# Mutating a minibinder against bacterial arylmalonate decarboxylase

Target sequence: MKDYAIKGRLAVATPQANPTIEAEVRRILPNDVDYCTLRLLSESSDPKTRLIEYLTSLPEIIKSQFSGLSVHSLLFGCTASSYLTDEKTEKNVLRLASEALDGAQVITATEAIKQYFNKNNIKKIGILTPYPTWLQQHAEKYWADHGVEVIATERVEIGSDDTYKIYELSTNDARPGLVRLTKEDCDAVLISGTGMPSLRLISELGSTGKKIVSSNYAMTLIGLSYLGLSPKNQKDWFN

Starting binder: SRLDKLTLDQAIKLRNFLNQLNLVEAMEANDEVSEEDKEEARRFLAVAFKALMKAFPGYTDEEIQSLLDELAAQ

The two are predicted to dock like this:
């Protein structure tokens, strides 16, 4: 009898200073699915360069931290990296990362969100981000370029151009903007990013009938779907 | 079940391969998917296949196919 990972083992790649992904993934996963975390690293002081390097260094970080470890898939926990990296470069990096994981699928937040949008026929969205304006603009362009209309945007102010401040945000910081977006004539609201708490708001506002999805929620759903598993009920995430 | 006797590593490699095979089959059947994207999916499948073979060194191809059929039927 196996003691752990009875129904699966995932990898979670998280920016070095991001504590939110691990907390949210644990609350979504059923008890019989375990995960192992690797930290994405960059020495750059420039936020844009740092976010790109989290993705482009992924194959090497896997080799250094996960040698000998078998996982079913890897959740790549930096949405902004996909917004900032050209698609040809991203596809090549993801292939090399999958090769380093012995063929395990690598799931980006943007790919997971695209699959959620396709499954639910979502073509118009509101978007909530904790991003500085320059990064918010990249997020909006990304979705427009992929045939998803962004009809409304909300930013949670972090008081800095440095994205490390995102990790200090709470549900209460995000709530006013999200509530405003749920009133828009959109098919769904996207909470873009892995560092801002999302699960309480998804659970809290899920009964309003508006679809709400986050980077962390979408990635975890796709990781579970590859195992043929369902997430914990939203009511059980915090009880 | 023969699936229950697999090591965790064997179970992981078997499921990863089945998932990649299903993805490739779906993409091949879809005329709106570019040939470039189909080729990339085949490359991912080849990586998963290599890992599968390494995890099952004492198995025949028929035994591996039987395990895949059992997994797919769940």
């Amino acid at each position: 009898m196996k003691d752990y990972a009875i129904k699966g083992r995932l990898a979670v790649a998280t920016p070095q200073a991001n504590p939110t992904i691990e907390a949210e993934v644990r609350r979504i996963l059923p008890n019989d699915v375990d995960y192992c975390t690797l930290r994405l690293l960059s020495e750059s002081s420039d936020p844009k360069t740092r976010l790109i390097e989290y993705l482009t260094s992924l194959p090497e970080i896997i080799k250094s931290q996960f040698s000998g470890l078998s996982v079913h898939s890897l959740l790549f926990g930096c949405t902004a990296s996909s917004y900032l990296t050209d698609e040809k470069t991203e596809k090549n990096v993801l292939r090399l990362a999958s090769e380093a994981l012995d063929g395990a699928q690598v799931i980006t937040a943007t790919e997971a969100i695209k699959q959620y949008f396709n499954k639910n026929n979502i073509k118009k969205i509101g978007i909530l981000t904790p991003y500085p304006t320059w990064l918010q603009q990249h997020a909006e362009k990304y979705w427009a370029d992929h045939g998803v209309e962004v009809i409304a945007t909300e930013r949670v102010e972090i008081g800095s151009d440095d994205t490390y401040k995102i990790y200090e945000l709470s549900t209460n910081d995000a709530r006013p903007g999200l509530v405003r977006l749920t009133k828009e004539d959109c098919d769904a609201v996207l909470i873009s990013g892995t560092g801002m708490p999302s699960l309480r708001l998804i659970s809290e506002l899920g009964s309003t009938g508006k679809k709400i999805v986050s980077s962390n929620y979408a990635m975890t759903l796709i990781g579970l779907s590859y195992l043929g598993l369902s997430p914990k009920n939203q009511k059980d995430w915090f009880n | 079940s023969r699936l229950d006797k697999l090591t965790l590593d064997q179970a992981i490699k078997l499921r990863n391969f089945l998932n990649q095979l299903n993805l490739v089959e779906a993409m091949e059947a879809n005329d709106e998917v570019s040939e470039e994207d189909k080729e990339e999916a085949r490359r991912f499948l080849a990586v998963a296949f290599k890992a599968l073979m390494k995890a099952f060194p004492g198995y025949t191809d028929e035994e591996i196919q039987s395990l895949l059929d059992e997994l797919a039927a769940q």

The site on the decarboxylase comprised a helix bearing Lys91, Arg95, Ser98 and Glu99, the stretch from Asp102 to Gln105, and the Ser70–His72 loop, along with Lys2, Tyr226 and Leu227. Binder helix 1 lay mainly against the loops, while helix 2 faced the target helix.

All structures and outcomes were computed, and none was confirmed by experiment. Each design was made from, and compared with, the best so far, called the incumbent.

## Asp9→Glu/Ile12→Tyr

Asp9→Glu/Ile12→Tyr left a weaker predicted binder than the start. Asp9 had hydrogen-bonded to target Ser70, and Ile12 had rested against target Ser70, Val71 and His72. Tyrosine may have crowded that loop, but the design could not be placed reliably, so the cause remained uncertain.

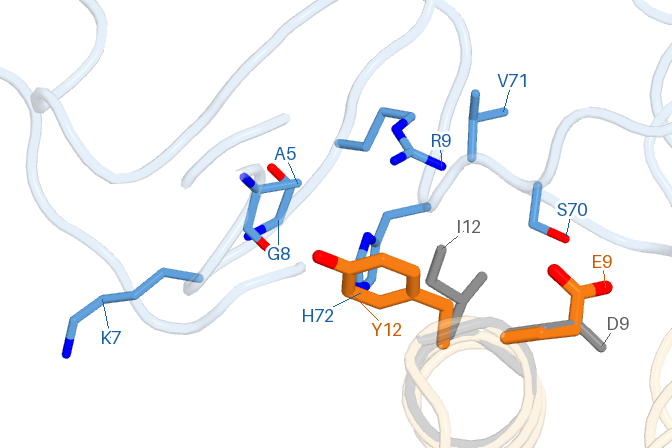
Asp9→Glu/Ile12→Tyr overlaid on the earlier pose, with old side chains gray, new ones orange, and target residues including Ser70, Val71 and His72 blue. Each close-up shows one of several predicted models, with close polar atoms joined by dashes; the discussion ignores those that don't recur across predictions.

## Gln20→Arg

When Gln20→Arg was modeled, the complex was greatly stabilized, and this design became the incumbent. Glutamine, on helix 1, had hydrogen-bonded to the target's Gly103 backbone and leaned on its Gln105. Arginine bonded to target Ser98 and the backbone of both Gly103 and Ala104. Its length and multiple hydrogen-bond donors probably suited the loop's exposed carbonyls.

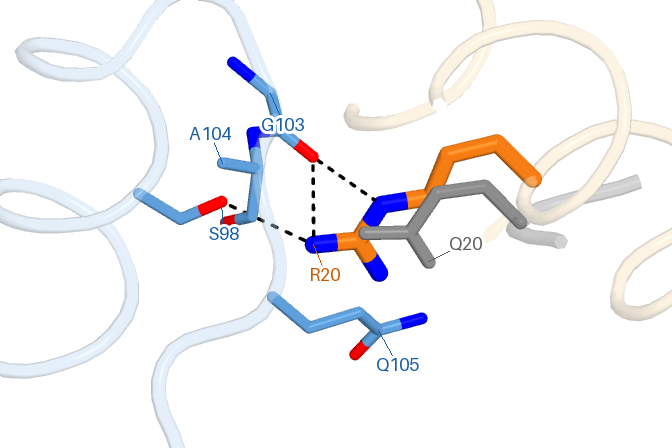
Gln20→Arg beside target Ser98, Gly103, Ala104 and Gln105.

## Arg20→Trp/Met53→Lys

Arg20→Trp/Met53→Lys reduced predicted target engagement. Tryptophan kept the bond to target Gly103 and lay against Gln105, but lost Ser98 and Ala104, as might be expected of a side chain with a single donor. Binder position 53 made no lasting target contact in either form.

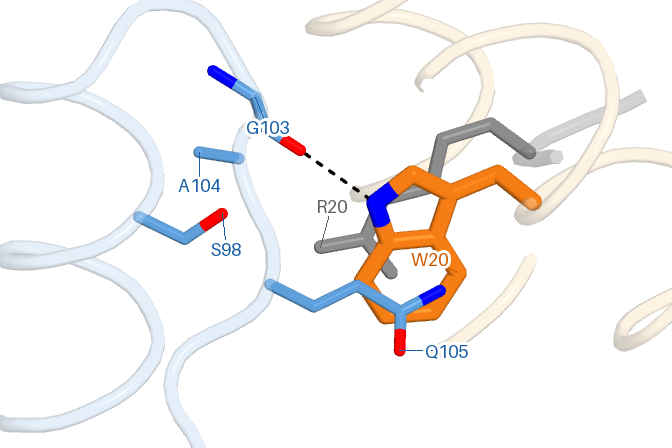
Arg20→Trp beside target Ser98 and Gly103–Gln105.

## Leu8→Phe/Asp9→His

The Leu8→Phe/Asp9→His design's predicted affinity decreased. Phenylalanine settled against target Lys2 and Ala5, which leucine had only grazed, and histidine preserved the bond to target Ser70. These contacts did not explain the decline.

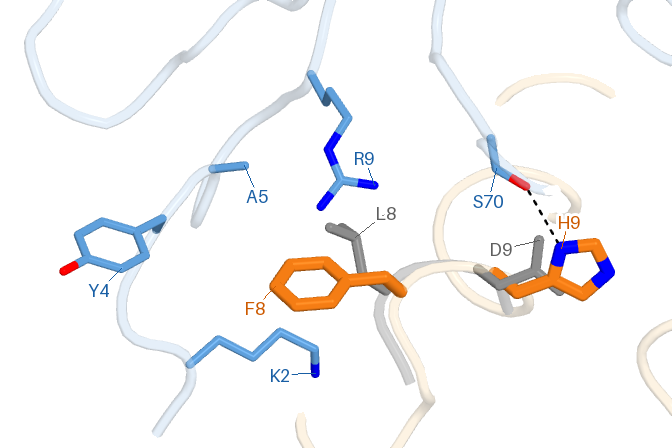
Leu8→Phe/Asp9→His near target Lys2, Ala5, Arg9 and Ser70.

## Arg20→Gln/Phe49→Lys

For Arg20→Gln/Phe49→Lys, computed binding was far weaker than the incumbent's. Glutamine bonded to target Gln105 in place of Ser98, Gly103 and Ala104. Losing that network was the likely cause, although lysine at binder position 49, off the interface, may also have disturbed the fold.

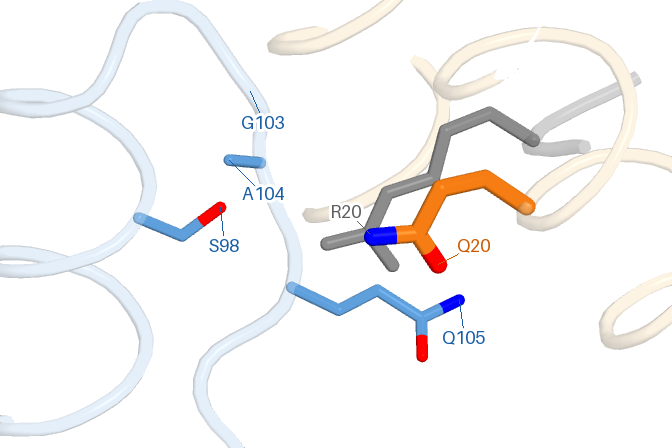
Arg20→Gln with target Ser98 and Gly103–Gln105.

## Asp9→Ser/Lys13→Thr

Asp9→Ser/Lys13→Thr brought a decline in predicted binding. Serine still bonded to target Ser70, whereas threonine gave up lysine's hydrogen bond to that residue and its salt bridge to target Asp102. A short, neutral side chain apparently could not span the two loops.

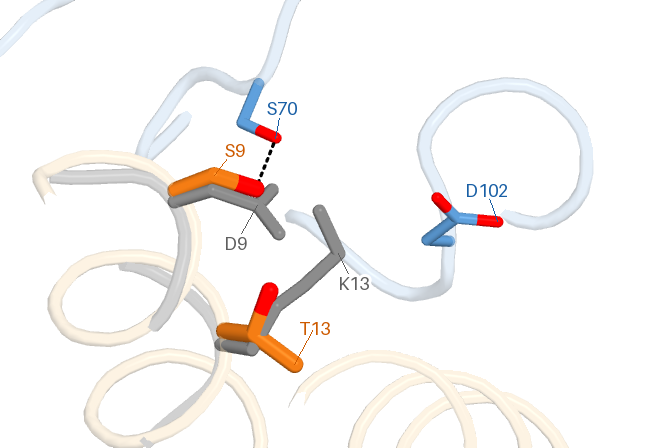
Asp9→Ser/Lys13→Thr with target Ser70 and Asp102.

## Ile12→Arg/Lys13→Asp

Ile12→Arg/Lys13→Asp left a far weaker predicted binder, with no trustworthy pose. Judging from the incumbent, the mutations would put a charge where isoleucine had packed against the target's Ser70–His72 loop and turn the attraction to target Asp102 into repulsion.

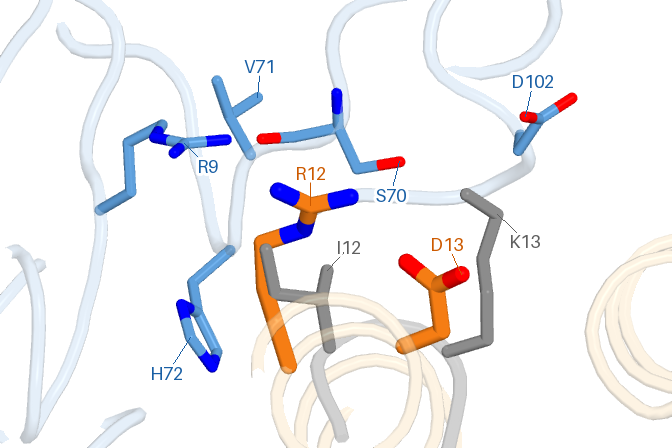
Ile12→Arg/Lys13→Asp overlaid on the earlier pose, near target Ser70–His72 and Asp102.

## Arg20→Gln/Leu23→Val

When Arg20→Gln/Leu23→Val was modeled, the complex was strongly destabilized. Glutamine bonded to target Gly103 and Gln105 but missed Ser98 and Ala104. Valine, like leucine, only brushed target Gln105, which again pointed to the loss of arginine.

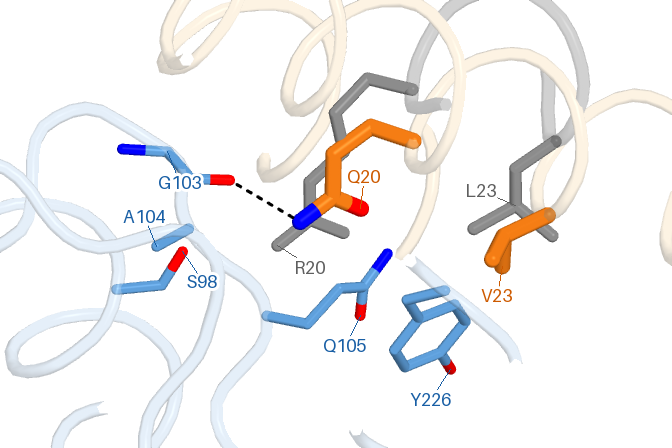
Arg20→Gln/Leu23→Val near target Ser98, Gly103–Gln105 and Tyr226.

## Leu23→Gln/Arg43→His

Leu23→Gln/Arg43→His improved predicted engagement, and both mutations were carried forward. Gln23 turned a glancing contact with target Gln105 into a hydrogen bond. On helix 2, Arg43 had sat near the likewise positive target Arg95; histidine packed against that residue and bonded to target Glu99. A salt bridge also formed between binder Glu36 and target Lys91. Both the new bonds and the eased repulsion could have helped.

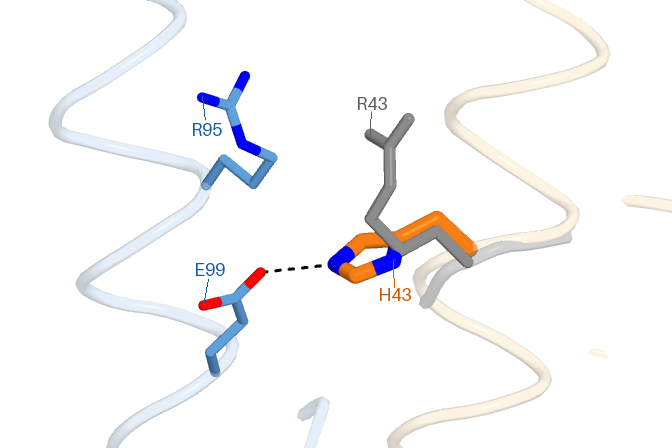
Arg43→His with target Arg95 and Glu99.

## Arg15→Ile

The Arg15→Ile design's computed affinity fell. Both side chains packed against target His72 from helix 1, so the contacts offered no clear reason.

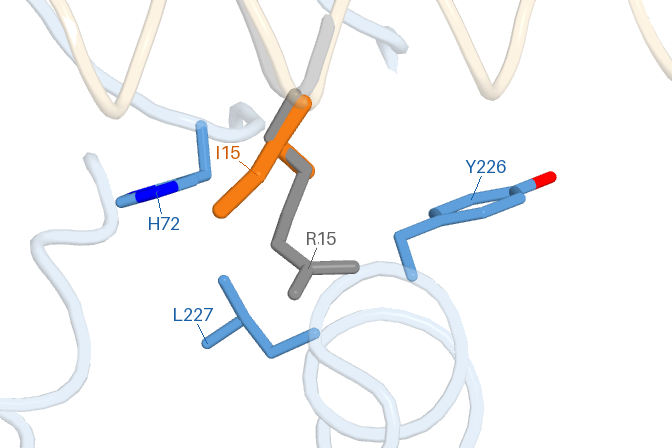
Arg15→Ile near target His72, Tyr226 and Leu227.

## Arg20→Val/Phe44→His

For Arg20→Val/Phe44→His, predicted binding was weaker than the incumbent's. Valine lost all of arginine's hydrogen bonds, and binder Asn16 lost its hold on target Val71, His72 and Ala104. Histidine replaced phenylalanine's packing against target Arg95 and Ser98 with bonds to Ser98 and the Gly103 backbone, perhaps compensating in part.

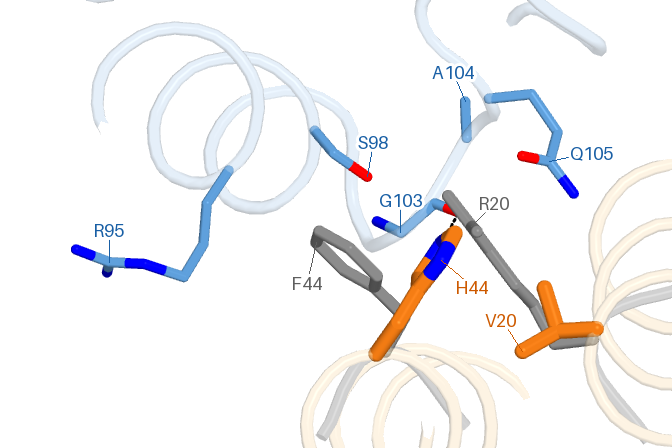
Arg20→Val/Phe44→His with target Arg95, Ser98 and Gly103–Gln105.

## Ile12→Val/Glu36→Asn

Ile12→Val/Glu36→Asn brought essentially no change in predicted binding, and the incumbent stayed. Valine, also branched and nonpolar, covered the same target loop as isoleucine. Asn36 dropped the salt bridge to target Lys91, suggesting that this pairing contributed little.

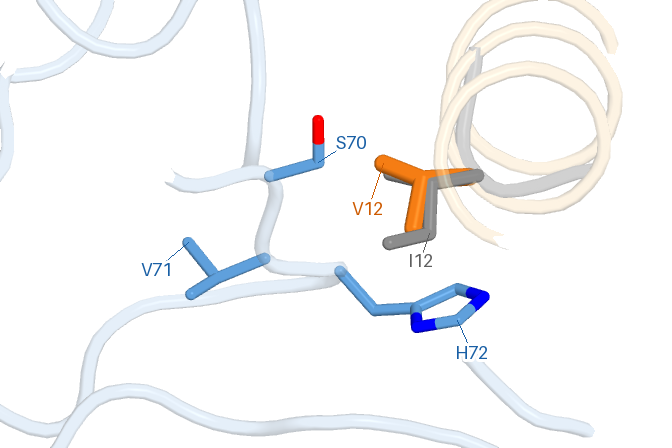
Ile12→Val with target Ser70, Val71 and His72.

## Asp9→Leu/Asp37→Tyr

Asp9→Leu/Asp37→Tyr left a weaker predicted binder. Asp9's hydrogen bond to target Ser70 and Asp37's salt bridge to target Lys91 both gave way to marginal contacts. Binder Glu40 picked up a bridge to that lysine, apparently without making up for the two carboxylates.

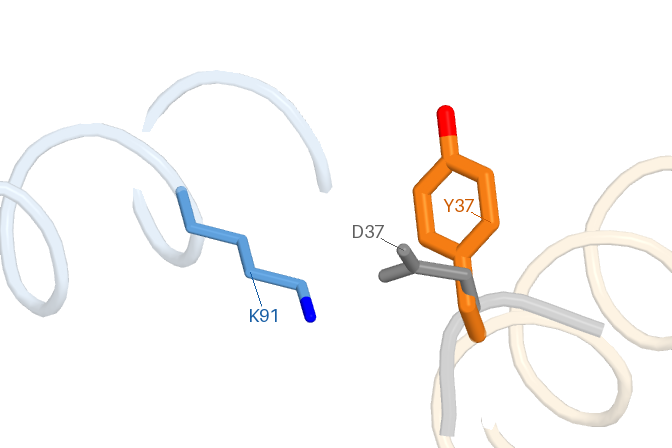
Asp37→Tyr beside target Lys91.

## Asp9→Asn/Ile12→Ala

When Asp9→Asn/Ile12→Ala was modeled, the complex was destabilized. Asparagine retained the bond to target Ser70, but alanine reached only His72, and binder Lys13 and Asn16 lost contacts with the same loop. Alanine was probably too small to fill a space that valine had still covered.

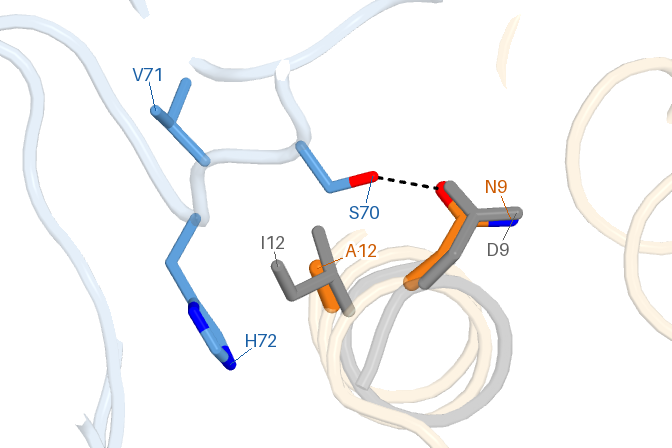
Asp9→Asn/Ile12→Ala with target Ser70–His72.

## Glu40→Leu/Phe44→Leu

Glu40→Leu/Phe44→Leu improved computed engagement and became the incumbent. Leu40 traded a salt bridge with target Arg95 for packing against Lys91 and Arg95, plausibly along their nonpolar stems. Leu44 kept phenylalanine's contact with target Ser98 but not Arg95. Elsewhere, binder Gln23 gained a bond to target Tyr226, and binder Glu36 lost its salt bridge. Neither leucine was tested alone, so the credit could not be divided.

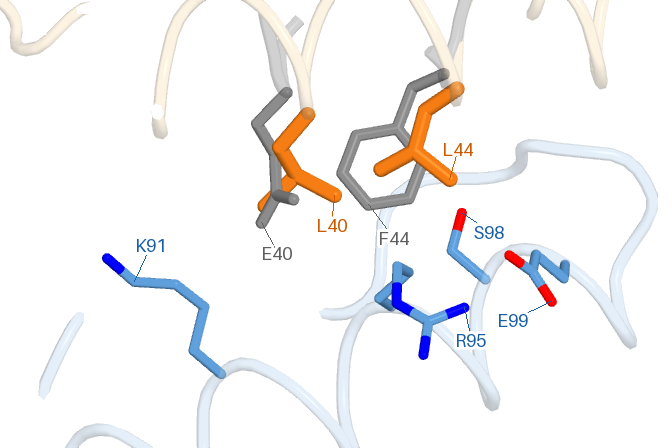
Glu40→Leu/Phe44→Leu with target Lys91, Arg95, Ser98 and Glu99.

## Asp9→Gln/Asn16→Thr

The Asp9→Gln/Asn16→Thr design's predicted affinity was about maintained, and the mutations were not kept. Gln9 merely grazed target Ser70. Thr16 rested on target Gly103, giving up asparagine's bond to the Val71 backbone and its packing against His72 and Ala104. Binder Gln23 also lost its hydrogen bonds. The contacts left this tolerance unexplained.

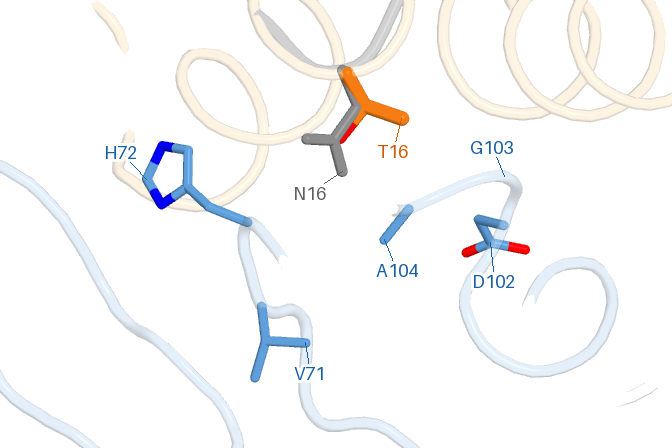
Asn16→Thr near target Val71, His72 and Asp102–Ala104.

## Lys13→His/Leu44→Ser

For Lys13→His/Leu44→Ser, modeled binding was weaker than the incumbent's. Histidine still touched target Ser70 and Asp102 but formed no salt bridge, while serine lost leucine's packing against target Ser98. Binder Gln23 again lost its bonds. Reduced charge, reduced bulk or both may have been responsible.

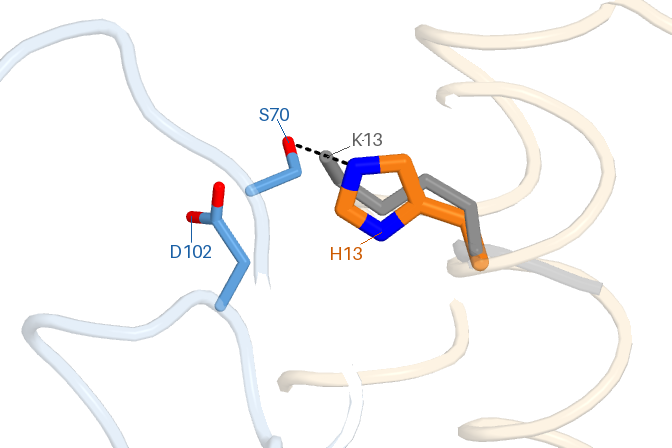
Lys13→His with target Ser70 and Asp102.

## The final design

The best design carried Gln20→Arg/Leu23→Gln/Glu40→Leu/Arg43→His/Phe44→Leu. It was predicted to bind far better than the start, through a confidently modeled interface.

Final binder: SRLDKLTLDQAIKLRNFLNRLNQVEAMEANDEVSEEDKELARHLLAVAFKALMKAFPGYTDEEIQSLLDELAAQ

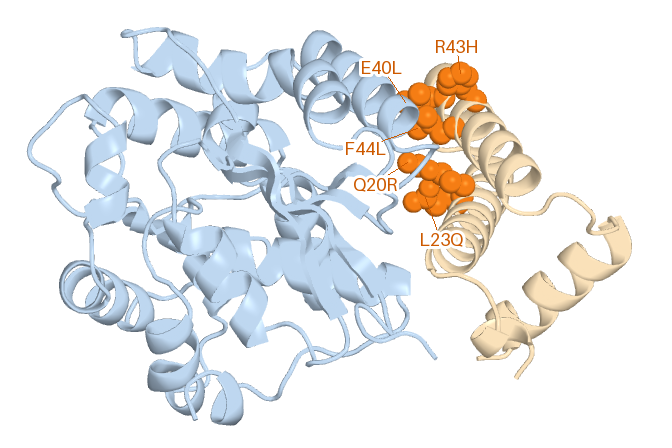
The final complex, with the target pale blue, the binder pale orange, and side chains that differ from the start as orange spheres.

## What the predictions favored

The clearest preference was for arginine at binder position 20, hydrogen-bonding to target Ser98 and the Gly103–Ala104 backbone. Elsewhere on helix 1, the predictions favored isoleucine or valine at 12 against the target's Ser70–His72 loop, lysine at 13 opposite target Asp102, arginine at 15, and glutamine at 23 near target Gln105. Binder positions 9 and 16 tolerated one polar pair of substitutions, although every other design that replaced Asp9 fared worse.

On helix 2, the predictions favored aspartate at 37 opposite target Lys91, leucines at 40 and 44 against the target helix, and histidine at 43 beside target Arg95 and Glu99. Except at positions 15 and 20, these preferences were inferred from paired mutations. The predictions argued against replacing binder Arg20, putting a tiny, bulky or charged residue at 12, removing the positive charge at 13, shrinking 44 to serine, or facing target Arg95 with another positive charge.